Variants of an antibody Fv designed against bacterial L-rhamnose mutarotase

The starting design was an antibody Fv that sat on a largely helical, acidic face of bacterial L-rhamnose mutarotase. All structures and outcomes described here were predicted computationally, and none was tested by experiment. Residues are numbered sequentially along each chain.

Target sequence: METIALRMNLHPGQAAEYKRRHDEIWPELAYVLKQAGVSDYSIFLDEETHHLFAVLKRSENHGMDDIPENEVVRRWWDFMADIMETNADNSPVEIPLTKVFHLP

Starting design: VH: QVQLVQSGAEVKKPGASVKVSCKASGYTSTRLTIHWVRQAPGQGLEWMGRINFKDGSTKYAPRLQDRVTMTRDTSTSTVYMELSSLRSEDTAVYYCARDVHTKTYSQYYWGQGTTVTVSS VL: DVVMTQSPLSLPVTLGQPASISCKSSQSEGDEGIAKFLNWFQQRPGQSPRRLIYELSKRASGVPDRFSGSGSGTDFTLKISRVEAEDVGVYYCMQQLLSKMTFGQGTRLEIK

Backbone model:
């Protein structure tokens, strides 16, 4: 298992809407993430900067490289694109974070 | 217009290898994965594997993983599928395919197919 | 591993009549998320396959509205409301969660 983190950017004023959409996460999206080997997936918001910090675990043989090609994932991106910073294909702009400490 | 253009038909002897090419053209797509699917005469479709065009990572069907190799050349927008240690049951039409999906458009694009015949 | 089972494997139909093709996934019962990954492909004689249906019931671009997909759980159906001569070919269900494409055996539709 590997823990990774990344930063995304929420549009100002969208904190409550972001939470609501994830509280109502599509069952098929949750299924795809689990099947790709993702677990312990948490997203934190810094309300001052509007930065989103995603932290997750993934298995050594994870399928996350196939997630961008999944139809349900792409439909979720289209759904989320109005409230967050995205690339031209509506995928979230993501900045990988460097792990600098781990206490077992 | 998205096009997937494959190399021409091949005739091979048992034990040889074959390398089929698939060139993507006509449309700049955010989809980065090319699949290979084969179809033996009178039979159904069998997934062989896929290659991520951007980084070259591959995933193969377990039944074929010891004999199949997929590679890509980003400068020519071309992917390759090589199948080694050919047997008569590898006689088939080999297709490359990619999914193109936007908010208003959804289609799988398939190459025209490449016939590979394995015979003595 | 998931197996997709189609029935019938051969389907002779009179022009203008409806046709129905069944597909069953070997996936465990009760997994409602998996139905959204079902596709239907058509392969006309001598041609490459083309997608008819994606996400269980959505028609792909350019597909006539006489084609419809439905299903729940592990049981899926492709319907053609009125068969036309151009519908001759082989129909495949396909499930794709991540990268692996899992095809059914195919159903050959013929005009009788």
């Amino acid at each position: 298992m590997e823990t990774i983190a990344l930063r995304m950017n929420l549009h100002p004023g969208q904190a409550a809407e972001y939470k609501r959409r994830h509280d109502e996460i599509w069952p098929e999206l949750a299924y795809v993430l689990k099947q790709a080997g993702v677990s312990d997936y948490s997203i934190f918001l810094d309300e001052e900067t509007h930065h989103l910090f995603a932290v997750l675990k993934r298995s050594e043989n994870h399928g996350m490289d196939d997630i961008p090609e999944n139809e349900v994932v792409r439909r979720w991106w289209d759904f989320m694109a109005d409230i967050m910073e995205t690339n031209a294909d509506n995928s979230p702009v993501e900045i990988p974070l460097t792990k600098v400490f781990h206490l077992p | 217009q998205v096009q997937l253009v494959q190399s021409g038909a091949e005739v091979k002897k048992p034990g040889a290898s074959v390398k089929v090419s698939c060139k993507a053209s006509g449309y700049t797509s955010t989809r980065l994965t090319i699949h290979w699917v084969r179809q033996a005469p009178g039979q159904g479709l069998e997934w062989m594997g896929r290659i991520n065009f951007k980084d070259g990572s591959t995933k193969y069907a377990p039944r074929l993983q010891d004999r199949v190799t997929m590679t890509r050349d980003t400068s020519t927008s071309t992917v390759y599928m090589e199948l080694s240690s050919l047997r008569s049951e590898d006689t088939a039409v080999y297709y490359c395919a990619r999914d193109v999906h936007t908010k208003t458009y959804s289609q799988y694009y398939w190459g025209q197919g490449t016939t590979v015949t394995v015979s003595s | 591993d998931v197996v997709m089972t189609q029935s019938p494997l051969s389907l002779p139909v009179t022009l203008g009549q409806p046709a129905s093709i069944s597909c069953k996934s070997s996936q465990s019962e009760g997994d409602e998320g998996i139905a959204k990954f079902l596709n239907w492909f058509q392969q006309r004689p001598g041609q490459s396959p083309r997608r008819l249906i994606y996400e269980l019931s959505k028609r792909a671009s350019g597909v006539p509205d006489r084609f419809s997909g439905s299903g729940s759980g592990t049981d899926f159906t492709l319907k053609i409301s009125r068969v036309e001569a151009e519908d001759v070919g082989v129909y495949y269900c396909m499930q794709q969660l991540l990268s692996k494409m899992t095809f059914g055996q195919g159903t050959r539709l013929e005009i009788k």

Heavy-chain R50 and K59 formed salt bridges with target D66, while light-chain F37, L97 and L98 covered a patch that included target Y31, V32, A36 and V72. Target E71 had mixed surroundings, pairing with light-chain R51 but also lying near heavy-chain D99 and light-chain E55. Each mutant was made from the best design so far, and its substitutions were kept only if it ranked higher.

The first mutant carried heavy-chain R31D, at an arginine that only grazed target E69. The substitution was predicted to leave a poorer binder than the starting design. No reliable pose emerged, so the cause was uncertain, although an added carboxylate might be unwelcome near an acidic surface.

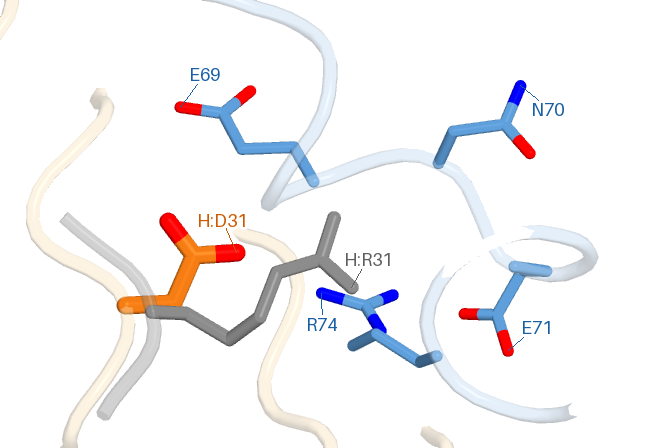
Heavy-chain R31D near target E69, E71 and R74, with the old side chain in gray, the new one in orange and target residues in blue. Throughout, dashed lines are the polar contacts of just the one model drawn; only those that persist from model to model count as bonds in the text.

Heavy-chain R31Q, R50Y and T102Y were made together. Of the original residues, only R50 had a firm contact, its salt bridge with target D66. Carrying these substitutions, the Fv was predicted to bind worse. It could not be placed with confidence, and loss of the bridge was only one possible cause.

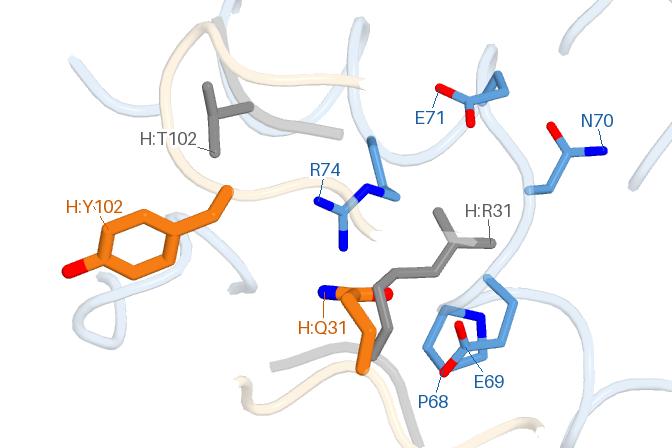
Heavy-chain R31Q and T102Y, laid onto the earlier design's pose, near target P68, E69, E71 and R74.

Heavy-chain T33F and light-chain G33E replaced a threonine resting on target E69 and a glycine that brushed target E28. Given this pair, the model expected greatly improved binding, and both were kept. The phenylalanine stayed on E69, which gained hydrogen bonds from heavy-chain H35 and Y108 and light-chain S99. The glutamate lay against target P27, E28 and Y31, despite sharing the charge of E28. Larger side chains probably filled out the interface, but their contributions could not be separated.

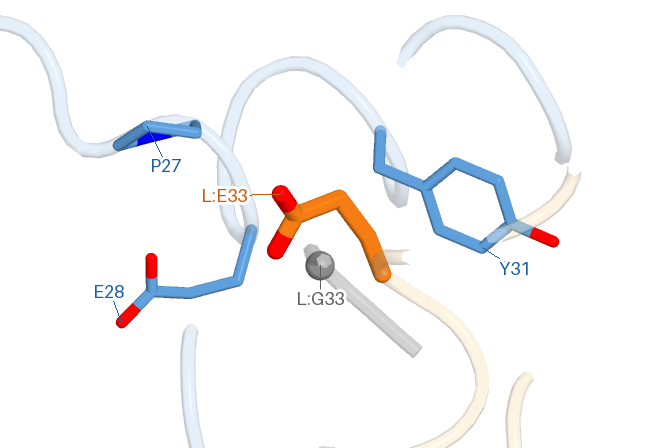
Light-chain G33E beside target P27, E28 and Y31.

Heavy-chain D99L removed an aspartate that bridged to target R74 but lay close to target E71. The result was likely a better binder than the best design so far, and the substitution was carried forward. Leucine packed against E71, and heavy-chain H101 gained a hydrogen bond to target D78. Replacing repulsion with nonpolar contact apparently outweighed the lost salt bridge.

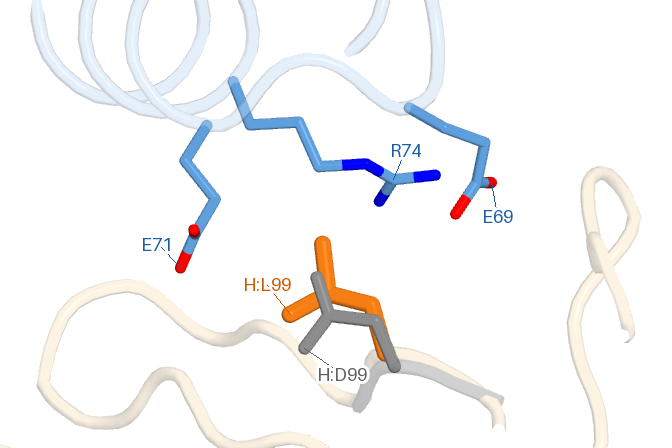
Heavy-chain D99L with target E69, E71 and R74.

Heavy-chain H101F was paired with light-chain I34L. The histidine had touched target R74 and bonded to D78, while the isoleucine lay on target Y31. This form was predicted to grip the target about as tightly, and it was not kept. Phenylalanine spread over target E69, E71 and R74, and leucine remained on Y31, so broader packing may have offset the missing hydrogen bond.

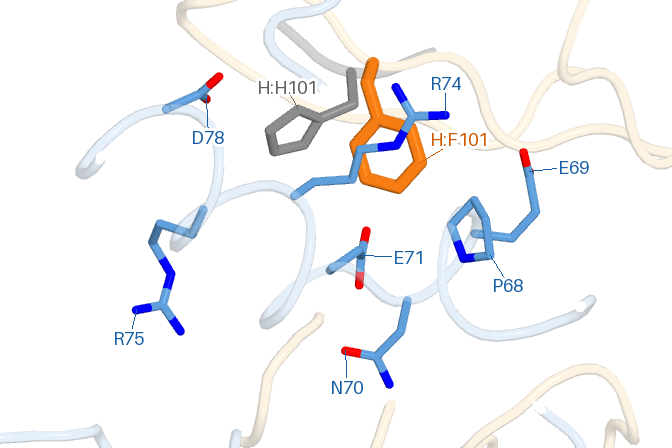
Heavy-chain H101F among target E69, E71, R74 and D78.

Light-chain F37I, Y54M and L98Y altered, respectively, a ring contacting target E28, Y31, V32 and V72, a tyrosine on target E71, and a leucine on target A36 and D66. Against the best design so far, they were predicted to leave a far poorer binder. Isoleucine made no lasting contact and methionine scarcely reached E71, although the new tyrosine hydrogen-bonded to the backbone of target Q35 and A36. Lost aromatic packing or extra bulk at position 98 could have been responsible.

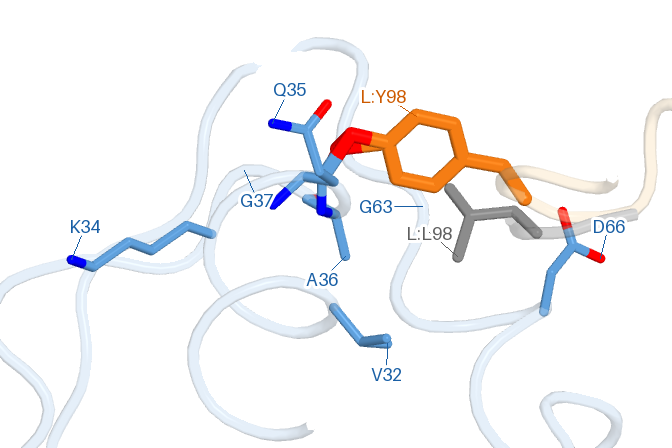
Light-chain L98Y near target Q35, A36, G63 and D66.

Heavy-chain H101Q and light-chain L98W changed the histidine at target R74 and D78 and the leucine at target A36 and D66. With both, the Fv was expected to bind far worse. Glutamine bonded to the backbone of target E71 instead of to D78, while tryptophan kept the leucine's partners and added target V32 and Q35. These contacts did not readily explain so large a decline, though the indole may have been too bulky.

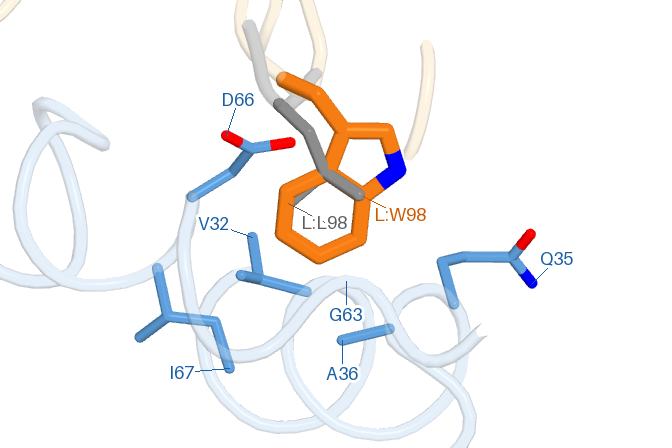
Light-chain L98W against target V32, Q35, A36 and D66.

Heavy-chain F33Y, L99D and H101Y replaced the phenylalanine on target D66 and E69, the leucine on target E71, and the histidine at target R74 and D78. Given these substitutions, the model expected diminished binding. Y33 bonded to the backbone of target D65, Y101 lay on E71 and R74, and D99 again bridged to R74 beside E71. The returning aspartate was a plausible cause, since its replacement alone had helped.

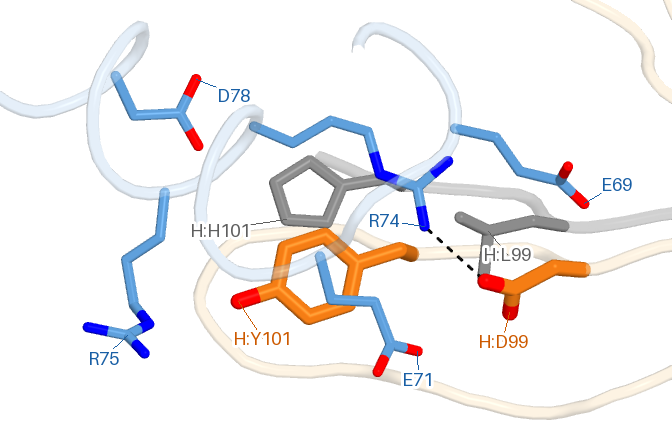
Heavy-chain H101Y and L99D with target E69, E71, R74 and D78.

Light-chain D31E lengthened an aspartate that touched and hydrogen-bonded to target Y31. The mutant was likely on par with the best design so far and was set aside. Glutamate found no stable partner, which suggested that this hydrogen bond was dispensable.

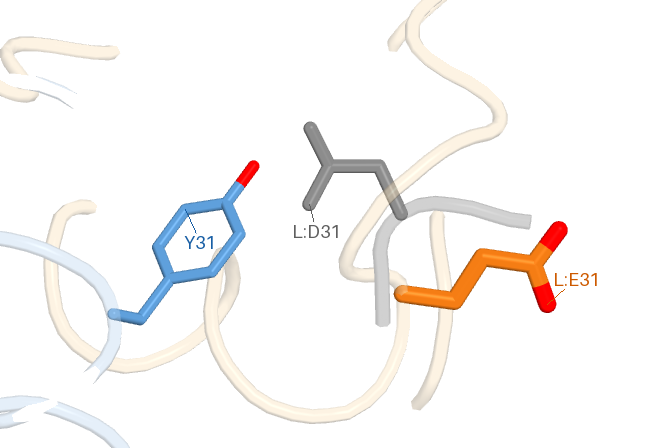
Light-chain D31E beside target Y31.

Heavy-chain H101E put an acid in place of the histidine contacting target R74 and D78. This form was predicted to hold the target less tightly. Glutamate kept neither contact and sat near target E71, while heavy-chain R31 lost a salt bridge with target D89. Repulsion was the likelier explanation, because phenylalanine had given up the D78 bond without evident cost.

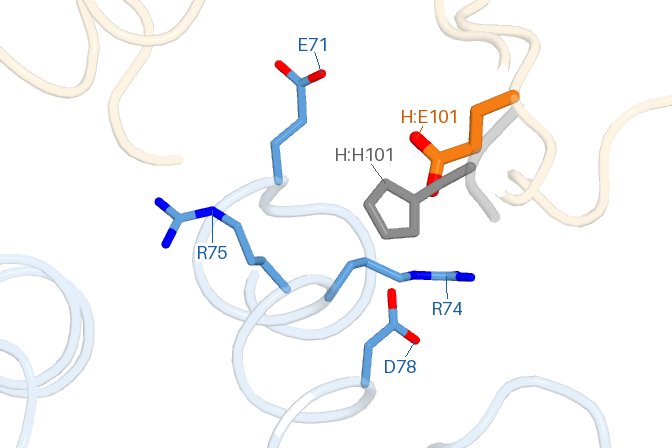
Heavy-chain H101E near target E71, R74, R75 and D78.

Heavy-chain N52I and H101F were combined with light-chain E33Y. The asparagine had no consistent contact, the histidine met target R74 and D78, and the glutamate lay on target P27 and Y31 near E28. The combination was predicted to make a better binder, and all three were retained. Isoleucine reached target D65, phenylalanine covered target E69, N70, E71 and R74, and tyrosine rested on P27, E28 and Y31 without a competing charge. Added packing probably helped, although H101F had brought no gain in its earlier pairing.

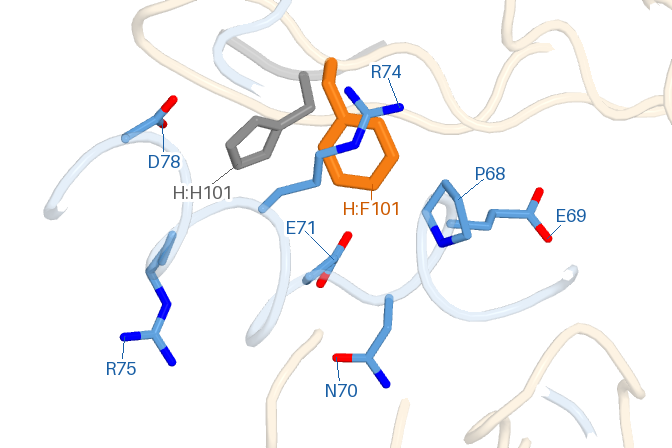
Heavy-chain H101F with target E69, N70, E71 and R74.

Light-chain F37W, E55N and L98R came next. F37 had covered target Y31, V32 and V72, E55 had bridged to target R75 beside E71, and L98 had contacted target Q35, A36, D66 and I67. Carrying the three, the Fv was predicted to bind far worse. Tryptophan bonded to target E28 but left V72, asparagine lost the bridge, and arginine turned from D66 and I67 toward the backbone of target Q35 and N61. The new hydrogen bonds seemingly could not repay these losses.

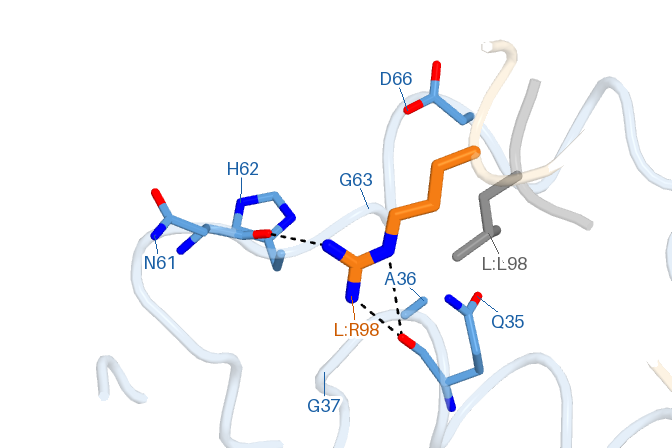
Light-chain L98R near target Q35, A36, N61 and G63.

Heavy-chain R50S and F101Y, with light-chain Y33A, changed the arginine paired with target D66, the ring spanning target E69 to E71 and R74, and the ring on target P27, E28 and Y31. Here the model expected sharply diminished binding. Serine lost contact with the target, tyrosine kept R74 and bonded to target D78, and alanine retained its predecessor's partners. The missing salt bridge was a reasonable suspect, though it was not isolated.

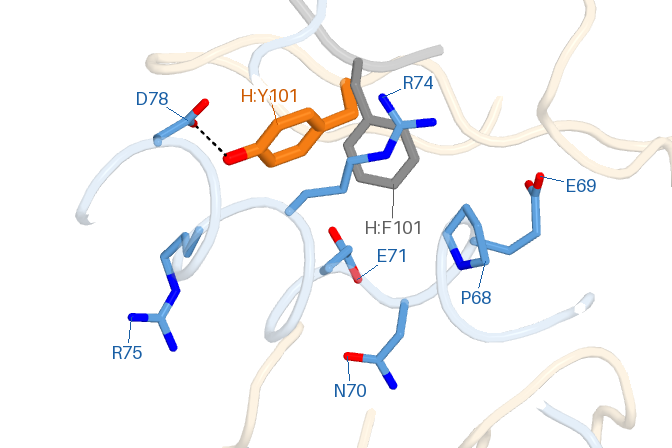
Heavy-chain F101Y among target E69, E71, R74 and D78.

Heavy-chain F33L and R50H and light-chain K36S replaced, in turn, a ring on target P68 and E69, the partner of target D66, and a lysine on target E28 near R75. The mutant was likely a much poorer binder than the best design so far. Leucine held only E69, histidine hardly reached D66, and serine hydrogen-bonded to E28. This again pointed to the salt bridge, with reduced packing as another possible cost.

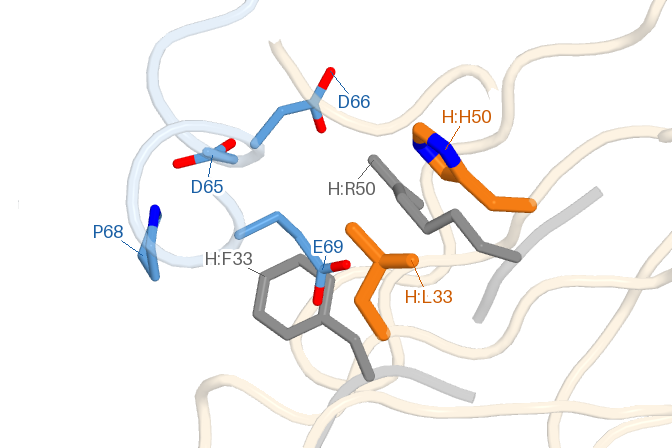
Heavy-chain F33L and R50H with target D65, D66, P68 and E69.

Light-chain Y33E, I34L and A35G altered the tyrosine on target P27, E28 and Y31 and two neighbours with little or no contact. This form was predicted to grip about as tightly and was not adopted. Glutamate kept the tyrosine's partners, leucine met Y31, and glycine remained out of contact. A new salt bridge from light-chain K36 to target E28 may have balanced the added negative charge.

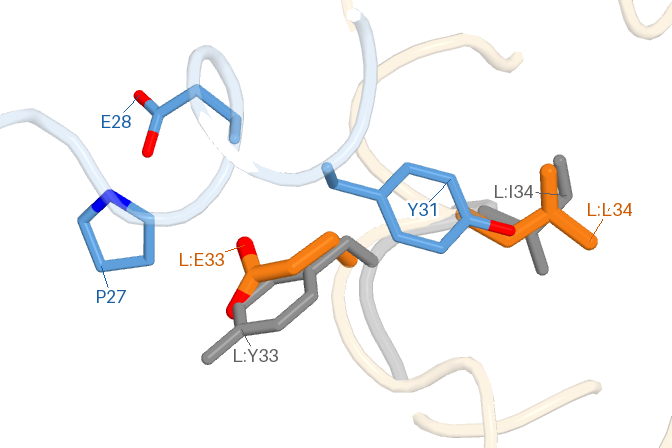
Light-chain Y33E and I34L beside target P27, E28 and Y31.

Heavy-chain F101H and Y108F changed the phenylalanine on target E69, N70, E71 and R74 and a tyrosine that skimmed E69. They were predicted to leave binding essentially unchanged, and neither was kept. Histidine touched R74 and hydrogen-bonded to target E71 and D78, while F108 remained peripheral. Polar contacts apparently could stand in for packing at position 101.

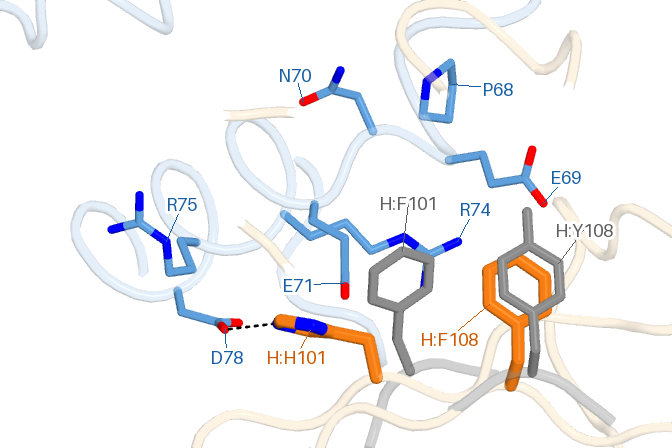
Heavy-chain F101H and Y108F near target E69, E71, R74 and D78.

Light-chain Y54K replaced a framework tyrosine lying against target E71. With the lysine, the Fv was expected to bind much like the best design so far, so the tyrosine stayed. Lysine formed a salt bridge with E71, which seemed to be worth about as much as the packing it replaced.

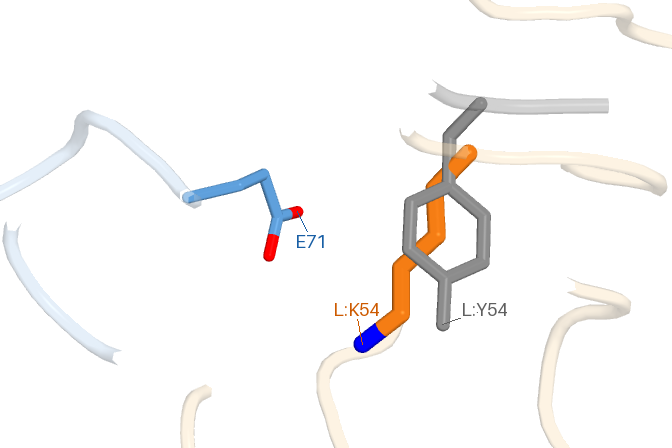
Light-chain Y54K beside target E71.

Heavy-chain L99V shortened a leucine that by then rested on target E69. Given this substitution, the model expected largely unaltered binding, and the leucine was retained. Valine made the same contact, suggesting that either aliphatic side chain suited the site.

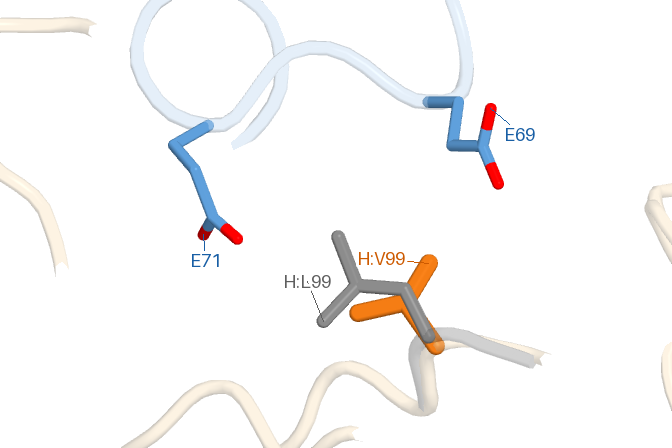
Heavy-chain L99V with target E69 and E71.

The best design overall differed from the start by heavy-chain T33F, N52I, D99L and H101F and light-chain G33Y. It was predicted to bind far better than the starting design, and its interface was modelled with confidence.

Final design: VH: QVQLVQSGAEVKKPGASVKVSCKASGYTSTRLFIHWVRQAPGQGLEWMGRIIFKDGSTKYAPRLQDRVTMTRDTSTSTVYMELSSLRSEDTAVYYCARLVFTKTYSQYYWGQGTTVTVSS VL: DVVMTQSPLSLPVTLGQPASISCKSSQSEGDEYIAKFLNWFQQRPGQSPRRLIYELSKRASGVPDRFSGSGSGTDFTLKISRVEAEDVGVYYCMQQLLSKMTFGQGTRLEIK

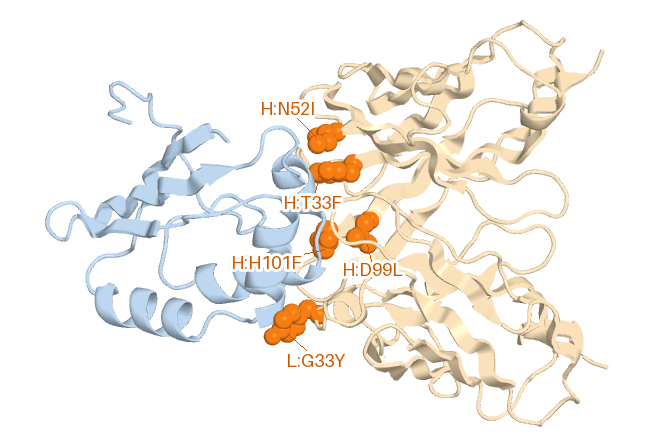
The whole final complex, with the target in pale blue, the binder in pale orange and side chains that differ from the start as orange spheres.

Taken together, the predictions favored a binder that met the target's acidic stretch from D65 to E71 with positive charges and uncharged packing. Heavy-chain R50 and K59 paired with target D66, and light-chain R51 with target E71. Around them, the preferred heavy chain had phenylalanine at 33, isoleucine at 52, leucine or valine at 99, and phenylalanine or histidine at 101, although only the gain at 99 was isolated. On the target helix bearing Y31, V32 and A36, the predictions favored keeping the nonpolar light-chain F37 and L98 alongside the unvaried L97. Light-chain position 33 accepted tyrosine or glutamate, and light-chain positions 31, 34 and 54 also tolerated some change.

The clearest feature to avoid was an acidic side chain at heavy-chain 31, 99 or 101, each disfavored in a single-substitution comparison. Every mutant that replaced heavy-chain R50, light-chain F37 or light-chain L98 also ranked lower, though always with other substitutions present. The predictions therefore favored preserving that salt bridge and nonpolar fit over trading them for bulkier side chains or new hydrogen bonds.